# Nanobody design against a MogA/MoaB family protein

The target is a MogA/MoaB family molybdenum cofactor biosynthesis protein from Mesoaciditogaceae.

Target sequence: MKVAILTVSDRCSRNEMKDQNVETIKEMISGIGEVVAYEVVPDERELISRQLIFFCDDMKVDLVLTAGGTGFAPRDVTPEATKEIIEKEVPGIPEMMRVSTFFSKTHNSILSRATAGIRKSTLIVNLPGNPNGVREDLEVIMDILPLGISVLGGKPHNHAKLGDGTHDGT

Starting nanobody, numbered sequentially along the chain: QVQLVETGGGLVQPGGSLKLSCAASGSTSGLTIMGWYRQAPGKQRELVATMGRFGLANSEDSVKGRFTISRDNAKNTVYLQMNSLKPEDTAVYYCNAYSLEGSVTEYWGQGTQVTVSS

Predicted starting complex, target first:
């Protein structure tokens, strides 16, 4: 699969801080896809949405991973920018990221406003703005991303076989 | 405003090589991703390759391994090295640049003709 990374950070966009997330994402994705694009934008709704549209519409990547802007800070608007341009919500992804992390790592996961959605043939998933949070959330969903992207590309699937591998007619 | 000027097109035999160049001028500070599209007669314009300002390249499967995109950020110039050219690569090649500044999101060059014919 082809992957684009969008870092959302005022300080990274001004070269005032090194992006700590891009290498973590590249490392974790390397087994299932190729990172073909990386951009940095400030925490500004319009700029986030425009970059997402370009990744989806022009580059036609399979997956966009955003990093940052999912908390309660006044400038955190990545979920709103994402919701503005998606055609279908994918609520199960961010729900499971929050629930799994809550029970295994930190109760702070419920403060995440991360979303996920589909635009055309592209899945977009919001990740937090720190490397540990990025790793934790990707660990939750890594195994299902290839399946989700394959289905999104229009390949025929038998969902009964994907769940547990049983064929006994239960 | 940004202006994109392509050079390097021409007529070449199958199996040959060409190198395209695209220089951006004007208010280039907002440019992020630059790339190449092509349009064959009677077909839709299609993406060929892109390169972001951080050095990540993307190319379509049909040209992967034959075409190499590179970029000189100091010159605001993107290049397309085209090797092992096939008749199917015959098209007008357009430079494209994406911008995060102003109301204009994309800029296009005028195009350069590449013809692969024996």
């Amino acid at each position: 699969m082809k992957v684009a990374i969008l870092t959302v950070s005022d300080r990274c966009s001004r070269n005032e801080m090194k992006d700590q997330n891009v290498e973590t994402i590249k490392e974790m994705i390397s087994g299932i896809g190729e990172v073909v694009a990386y951009e940095v934008v400030p925490d500004e709704r319009e700029l986030i949405s425009r970059q997402l549209i370009f990744f989806c519409d022009d580059m036609k990547v399979d997956l966009v991973l955003t990093a940052g802007g999912t908390g309660f800070a006044p400038r955190d608007v990545t979920p709103e920018a994402t919701k503005e341009i998606i055609e279908k919500e994918v609520p199960g992804i961010p729900e499971m990221m929050r629930v799994s992390t809550f029970f295994s790592k930190t109760h702070n996961s419920i403060l995440s406003r991360a979303t996920a959605g589909i635009r055309k043939s592209t899945l977009i998933v919001n990740l937090p703005g720190n490397p540990n949070g990025v790793r934790e959330d990707l660990e939750v969903i890594m195994d299902i991303l290839p399946l989700g992207i394959s289905v999104l590309g229009g390949k025929p699937h038998n969902h009964a076989k994907l769940g547990d591998g049983t064929h006994d007619g239960t | 405003q940004v202006q994109l000027v392509e050079t390097g097109g021409g007529l070449v035999q199958p199996g040959g090589s060409l190198k395209l160049s695209c220089a951006a001028s004007g208010s280039t500070s907002g440019l992020t991703i630059m790339g190449w599209y092509r349009q064959a007669p009677g077909k839709q314009r299609e993406l060929v390759a892109t390169m972001g300002r951080f050095g990540l390249a993307n190319s379509e499967d049909s040209v992967k391994g034959r075409f190499t995109i590179s970029r000189d950020n100091a010159k605001n110039t993107v290049y397309l090295q085209m090797n092992s050219l096939k008749p199917e690569d015959t098209a007008v090649y357009y430079c494209n640049a994406y911008s995060l500044e102003g109301s204009v999101t994309e800029y296009w060059g005028q195009g350069t003709q590449v013809t692969v014919s024996s």

All structures and binding outcomes here are computed predictions rather than measurements.

Candidate 1 is Tyr98Phe + Leu100Tyr, in the binder's CDR3. Tyr98 lies against target Phe54 and hydrogen-bonds to the backbone of target Arg50, while Leu100 grazes target Val41, Leu47, Arg50 and Gln51. Predicted affinity falls sharply, and the starting design stays the incumbent. No reliable pose emerges, so the cause is uncertain, though a rigid ring at 100 may fit poorly beside the target helix.

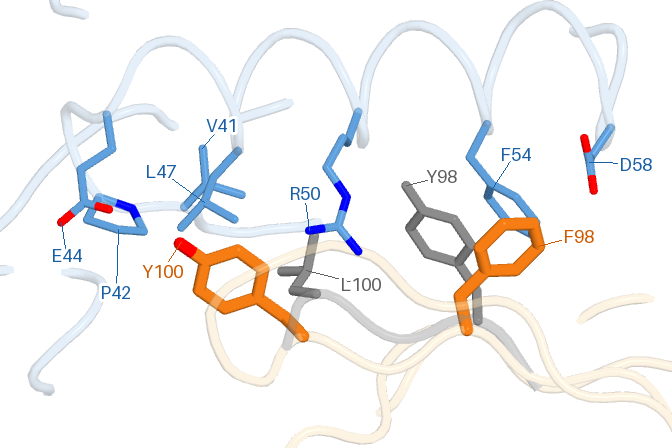
Tyr98Phe + Leu100Tyr overlaid on the incumbent's pose near target Val41, Leu47, Arg50 and Phe54, with old side chains gray, new ones orange and target residues blue. The close-ups each come from a single predicted structure, whose polar contacts are dashed; some don't hold up in repeat predictions, and the text doesn't count them.

Candidate 2 is Asn58Trp + Val104Glu. In CDR2, Asn58 hydrogen-bonds to target Lys2 and touches target Val36 and Met59; in CDR3, Val104 only brushes target Arg50. The pair is computed to be unfavorable and is dropped. The binder cannot be placed with confidence. Tryptophan may be too large for the asparagine's site, but the glutamate could equally be responsible.

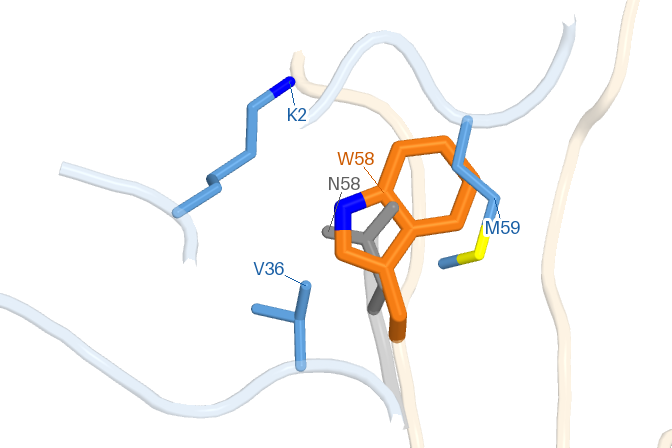
Asn58Trp with target Lys2, Val36 and Met59.

Candidate 3 is Asn58Tyr + Gly102Glu. It replaces the same partner of target Lys2, along with a CDR3 glycine whose backbone hydrogen-bonds to target Arg50. The modelled interface deteriorates, leaving the incumbent in place. Again there is no dependable pose to explain why. Glutamate might restrict the loop or bring charge where it is unwelcome.

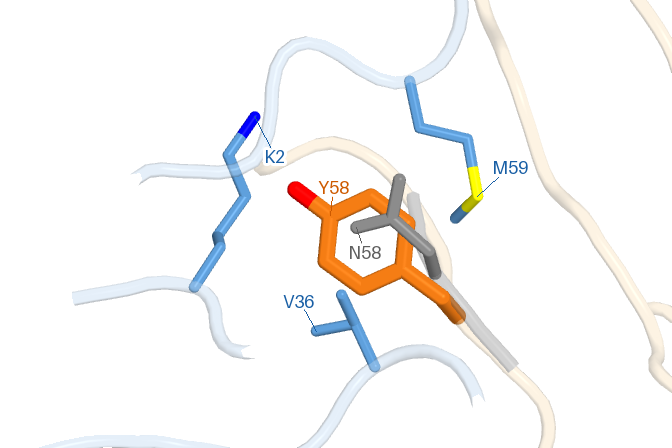
Asn58Tyr beside target Lys2, Val36 and Met59.

Candidate 4 is Asn58Tyr + Tyr98Leu + Leu100Met. The outgoing residues hydrogen-bond to target Lys2, rest on target Phe54 and skim the surface around target Leu47, respectively. Predicted affinity rises greatly, and this becomes the incumbent. Tyr58 contacts target Lys2, Glu34 and Val36. Leu98 keeps target Phe54 without the old hydrogen bond, and Met100 settles against target Val41 and Leu47. Binder Thr32 also gains a hydrogen bond to target Glu39, and binder Glu60 a salt bridge to target Lys2. Aliphatic side chains plausibly fit the helix's hydrophobic patches better, although no mutation is isolated.

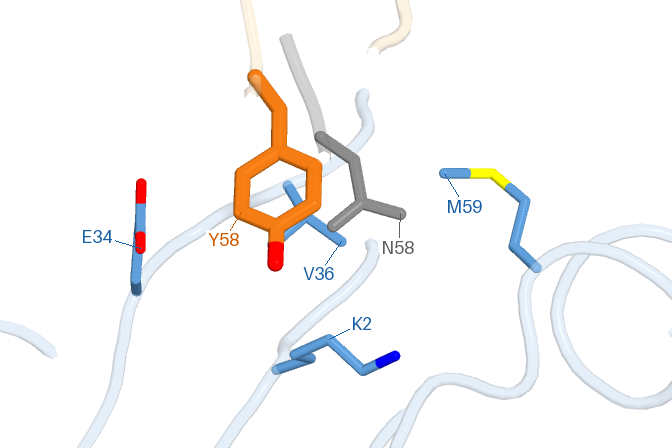
Asn58Tyr among target Lys2, Glu34, Val36 and Met59.

Candidate 5 is Thr50Val + Ser103Gln. Thr50 in CDR2 touches target Met59, and Ser103 in CDR3 lies at the fringe of target Glu46, Leu47 and Arg50. The combination is predicted to diminish binding severely and is discarded. Val50 still meets target Met59, while Gln103 hardly reaches target Leu47. The new bonds from binder Thr32 and Glu60 disappear, and binder Tyr37 picks up target Asp58. This suggests a shift in pose but does not explain so large a loss.

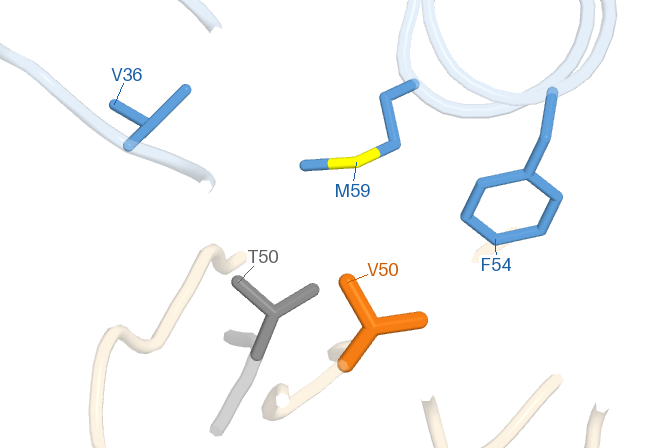
Thr50Val with target Val36, Phe54 and Met59.

Candidate 6 is Val104Trp + Thr105Trp + Glu106Leu, all in CDR3. Val104 now contacts target Leu47 and Arg50, with a backbone hydrogen bond to the latter. Thr105 has no stable partner, and Glu106 touches target Phe54 close to the like-charged Asp58. The set is predicted to be harmful and is not kept. Trp104 has no lasting contact, Trp105 meets target Arg50 and Ile53, and Leu106 retains target Phe54. Adjacent tryptophans may distort the loop enough to outweigh any relief of charge repulsion.

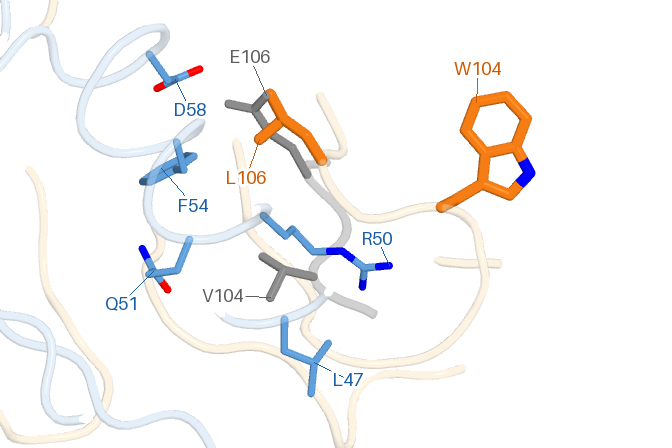
Val104Trp and Glu106Leu near target Leu47, Arg50, Phe54 and Asp58.

Candidate 7 is Leu56Tyr + Glu101Asp. Leu56 in CDR2 covers target Val35, Val36 and Ala37, whereas Glu101 in CDR3 has no steady contact. The pair is predicted to be harmless but no better, so the incumbent stands. Tyr56 spans target Lys26, Val35, Ala37 and Tyr38, and Asp101 remains unengaged. The ring's wider reach may be offset by changes elsewhere, including loss of the salt bridge from binder Glu60 to target Lys2.

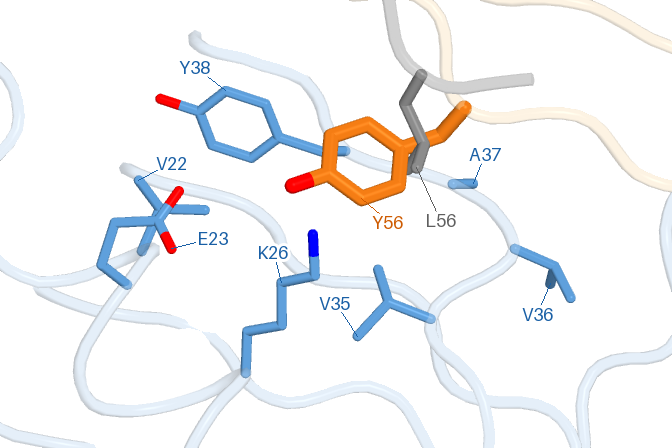
Leu56Tyr beside target Lys26, Val35, Ala37 and Tyr38.

Candidate 8 is Thr32Ser + Gly102Tyr. Thr32 in CDR1 both leans on and hydrogen-bonds to target Glu39, and Gly102 makes only glancing contact with target Leu47. The modelled interface deteriorates badly, and neither mutation is retained. Ser32 preserves the hydrogen bond but loses the packing, while Tyr102 finds no stable partner. Threonine's methyl group may matter here, although the tyrosine could also carry the cost.

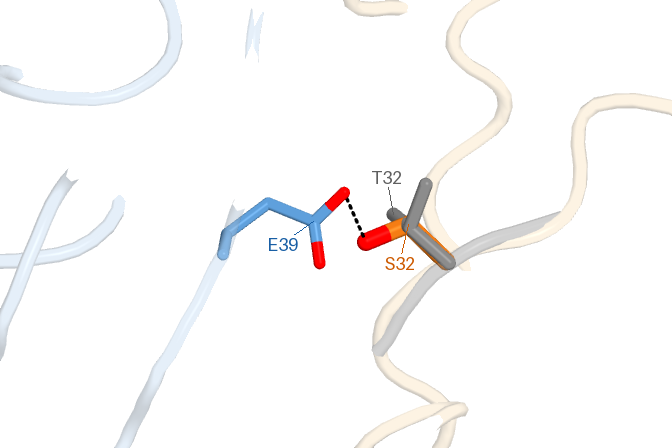
Thr32Ser next to target Glu39.

Candidate 9 is Tyr58Asn + Gly102His. Tyr58 sits against target Lys2, Glu34 and Val36, and Gly102 is still marginal. The modelled interface improves, making this the incumbent. The restored Asn58 regains its hydrogen bond to target Lys2 and its contact with target Met59. The backbone of binder Ser59 also bonds to that lysine, and binder Tyr37 to target Asp58, while the bonds from binder Thr32 and Glu60 lapse. His102 has no steady contact, so a small polar residue at 58 is the likelier explanation. The reversion also suggests that candidate 4 owed its gain to CDR3.

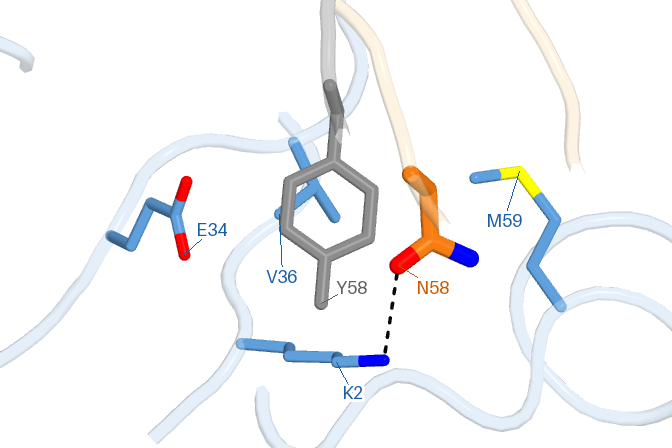
Tyr58Asn with target Lys2, Glu34, Val36 and Met59.

Candidate 10 is Leu56Asp + Glu106Tyr. Leu56 lies along target Val35 through Tyr38, and Glu106 sits near the negative charge of target Asp58. Predicted affinity falls steeply, so both are left behind. Tyr106 contacts target Phe54 and hydrogen-bonds to target Asp58, but Asp56 keeps only target Ala37. A short, charged side chain on this largely nonpolar stretch probably costs more than the tyrosine returns.

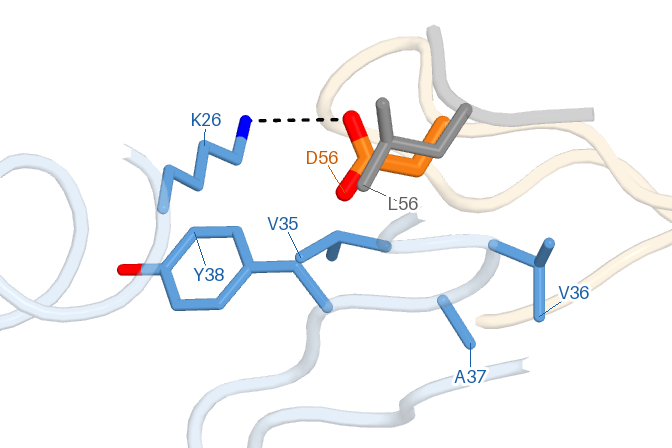
Leu56Asp near target Val35, Val36, Ala37 and Tyr38.

Candidate 11 is Phe54Leu + Ser103Pro. The binder's Phe54, in CDR2, covers target Tyr38, Glu39 and Val40, while Ser103 remains peripheral. This pair is computed to be strongly unfavorable and is set aside. Leu54 reaches only target Tyr38, and Pro103 holds no steady contact. Binder Arg53 loses both its salt bridge to target Glu39 and its hydrogen bond to the backbone of target Val40. The aromatic ring may help position that arginine, though proline could separately disturb CDR3.

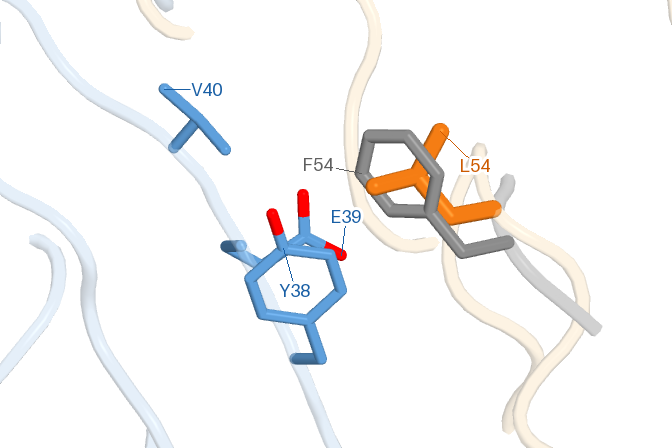
Phe54Leu against target Tyr38, Glu39 and Val40.

Candidate 12 is Leu56Tyr + Val104Tyr. Leu56 covers target Val35 through Tyr38, and Val104 touches target Arg50 and bonds to it through the backbone. Together the mutations are predicted to boost binding, and the candidate takes over as incumbent. Tyr56 makes the same packing contacts as in candidate 7, now adding a hydrogen bond to target Lys26. Tyr104 lies against target Arg50 without the backbone bond, and binder Met100 gains target Gln51. Aromatic rings suit the long side chains of lysine and arginine, but since Leu56Tyr appeared earlier without a net gain, the benefit may depend on Tyr104 or the changed background.

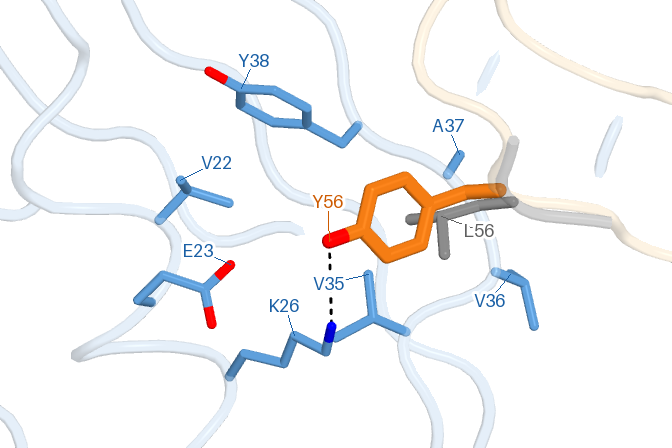
Leu56Tyr with target Lys26 and the stretch from Val35 to Tyr38.

Candidate 13 is Phe54Ile + Tyr56Trp + Ser59Gln, all in CDR2. Binder Phe54 and Tyr56 share the target surface from Val35 to Val40, Tyr56 bonds to target Lys26, and the Ser59 backbone bonds to target Lys2. The trio is predicted to be very harmful, and the incumbent is unchanged. No trustworthy pose is available. Losing the ring at 54 would echo candidate 11, but the other mutations may contribute.

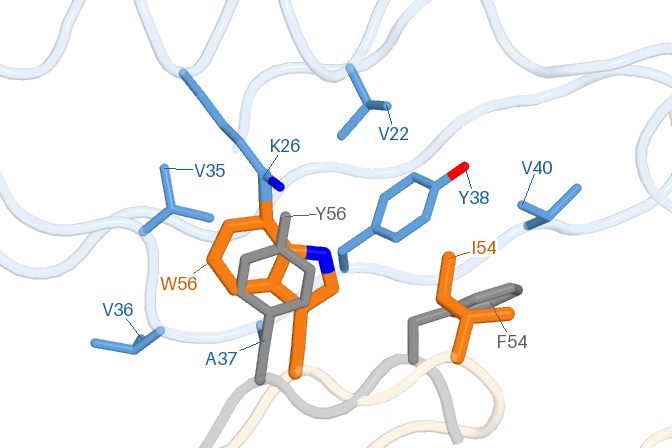
Phe54Ile and Tyr56Trp near target Lys26, Val35, Tyr38 and Val40.

Candidate 14 is Leu98Ile + Ser103Arg. Leu98 rests on target Phe54, and Ser103 just brushes target Leu47. Predicted affinity is essentially level, so the incumbent is kept. Ile98 maintains the same contact, and Arg103 only skirts target Glu46 and Leu47, forming no salt bridge. Either branched aliphatic residue appears adequate against the target's phenyl ring.

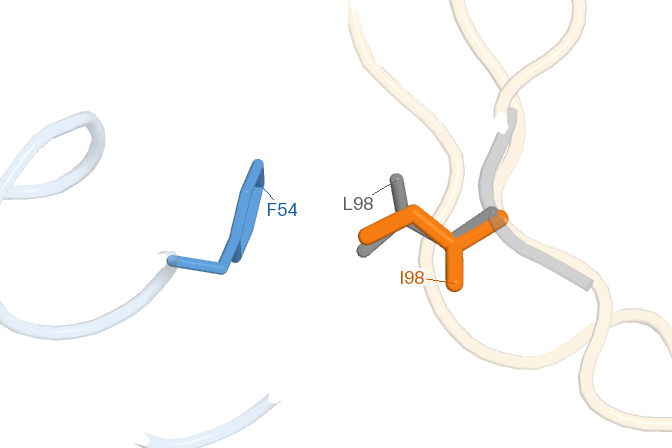
Leu98Ile against target Phe54.

Candidate 15 is Arg53His + Tyr56Arg, in CDR2. Arg53 forms a salt bridge with target Glu39 and bonds to the backbone of target Val40, while Tyr56 links target Lys26 to the neighboring strand. The modelled interface deteriorates drastically, and the mutations are rejected. Without a credible pose, any explanation is tentative: histidine is shorter and mostly uncharged, and arginine at 56 would bring positive charge near target Lys26.

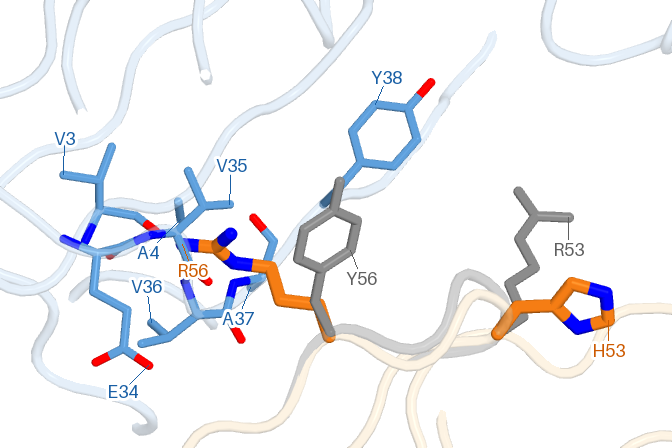
Arg53His + Tyr56Arg overlaid on the incumbent's pose, with target Glu34 through Tyr38.

The best design overall is candidate 12, which carries Leu56Tyr + Tyr98Leu + Leu100Met + Gly102His + Val104Tyr. Its interface is modelled with confidence, and its predicted binding is far better than that of the starting nanobody.

Final sequence: QVQLVETGGGLVQPGGSLKLSCAASGSTSGLTIMGWYRQAPGKQRELVATMGRFGYANSEDSVKGRFTISRDNAKNTVYLQMNSLKPEDTAVYYCNALSMEHSYTEYWGQGTQVTVSS

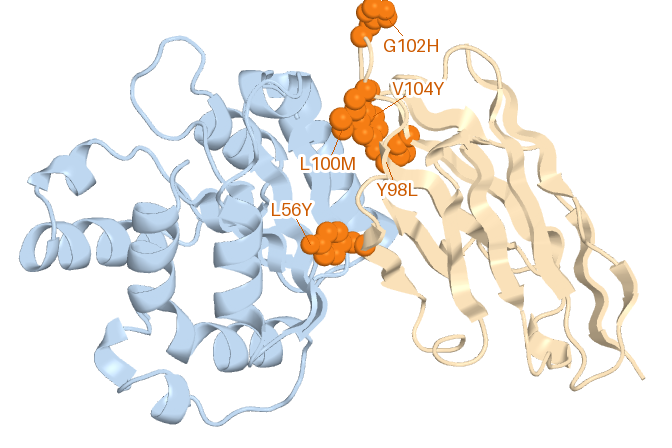
The final complex, with the target pale blue, the binder pale orange and side chains that differ from the start as orange spheres.

On the target's strands, the predictions favor a binder with Arg53 to pair with target Glu39, supported by Thr32 and Ile33, and an aromatic Phe54 across target Tyr38 to Val40. They favor tyrosine at binder 56, covering nonpolar surface while reaching target Lys26, and a small polar asparagine at 58. That asparagine, the Ser59 backbone and framework Asp61 together engage target Lys2.

Along the target helix, the predictions favor leucine or isoleucine at binder 98 against target Phe54, flexible methionine at 100 against target Val41 and Gln51, and tyrosine at 104 against target Arg50. Framework Tyr37 and Leu47 complete the interface at target Asp58 and Met59.

Changes to avoid, with the caveat that each was modelled alongside others, include removing the binder's arginine at 53 or ring at 54, placing a charge at 56, shrinking Thr32 and crowding CDR3 with tryptophans. Neither replacement of binder Glu106 gives a better predicted design, despite its closeness to target Asp58.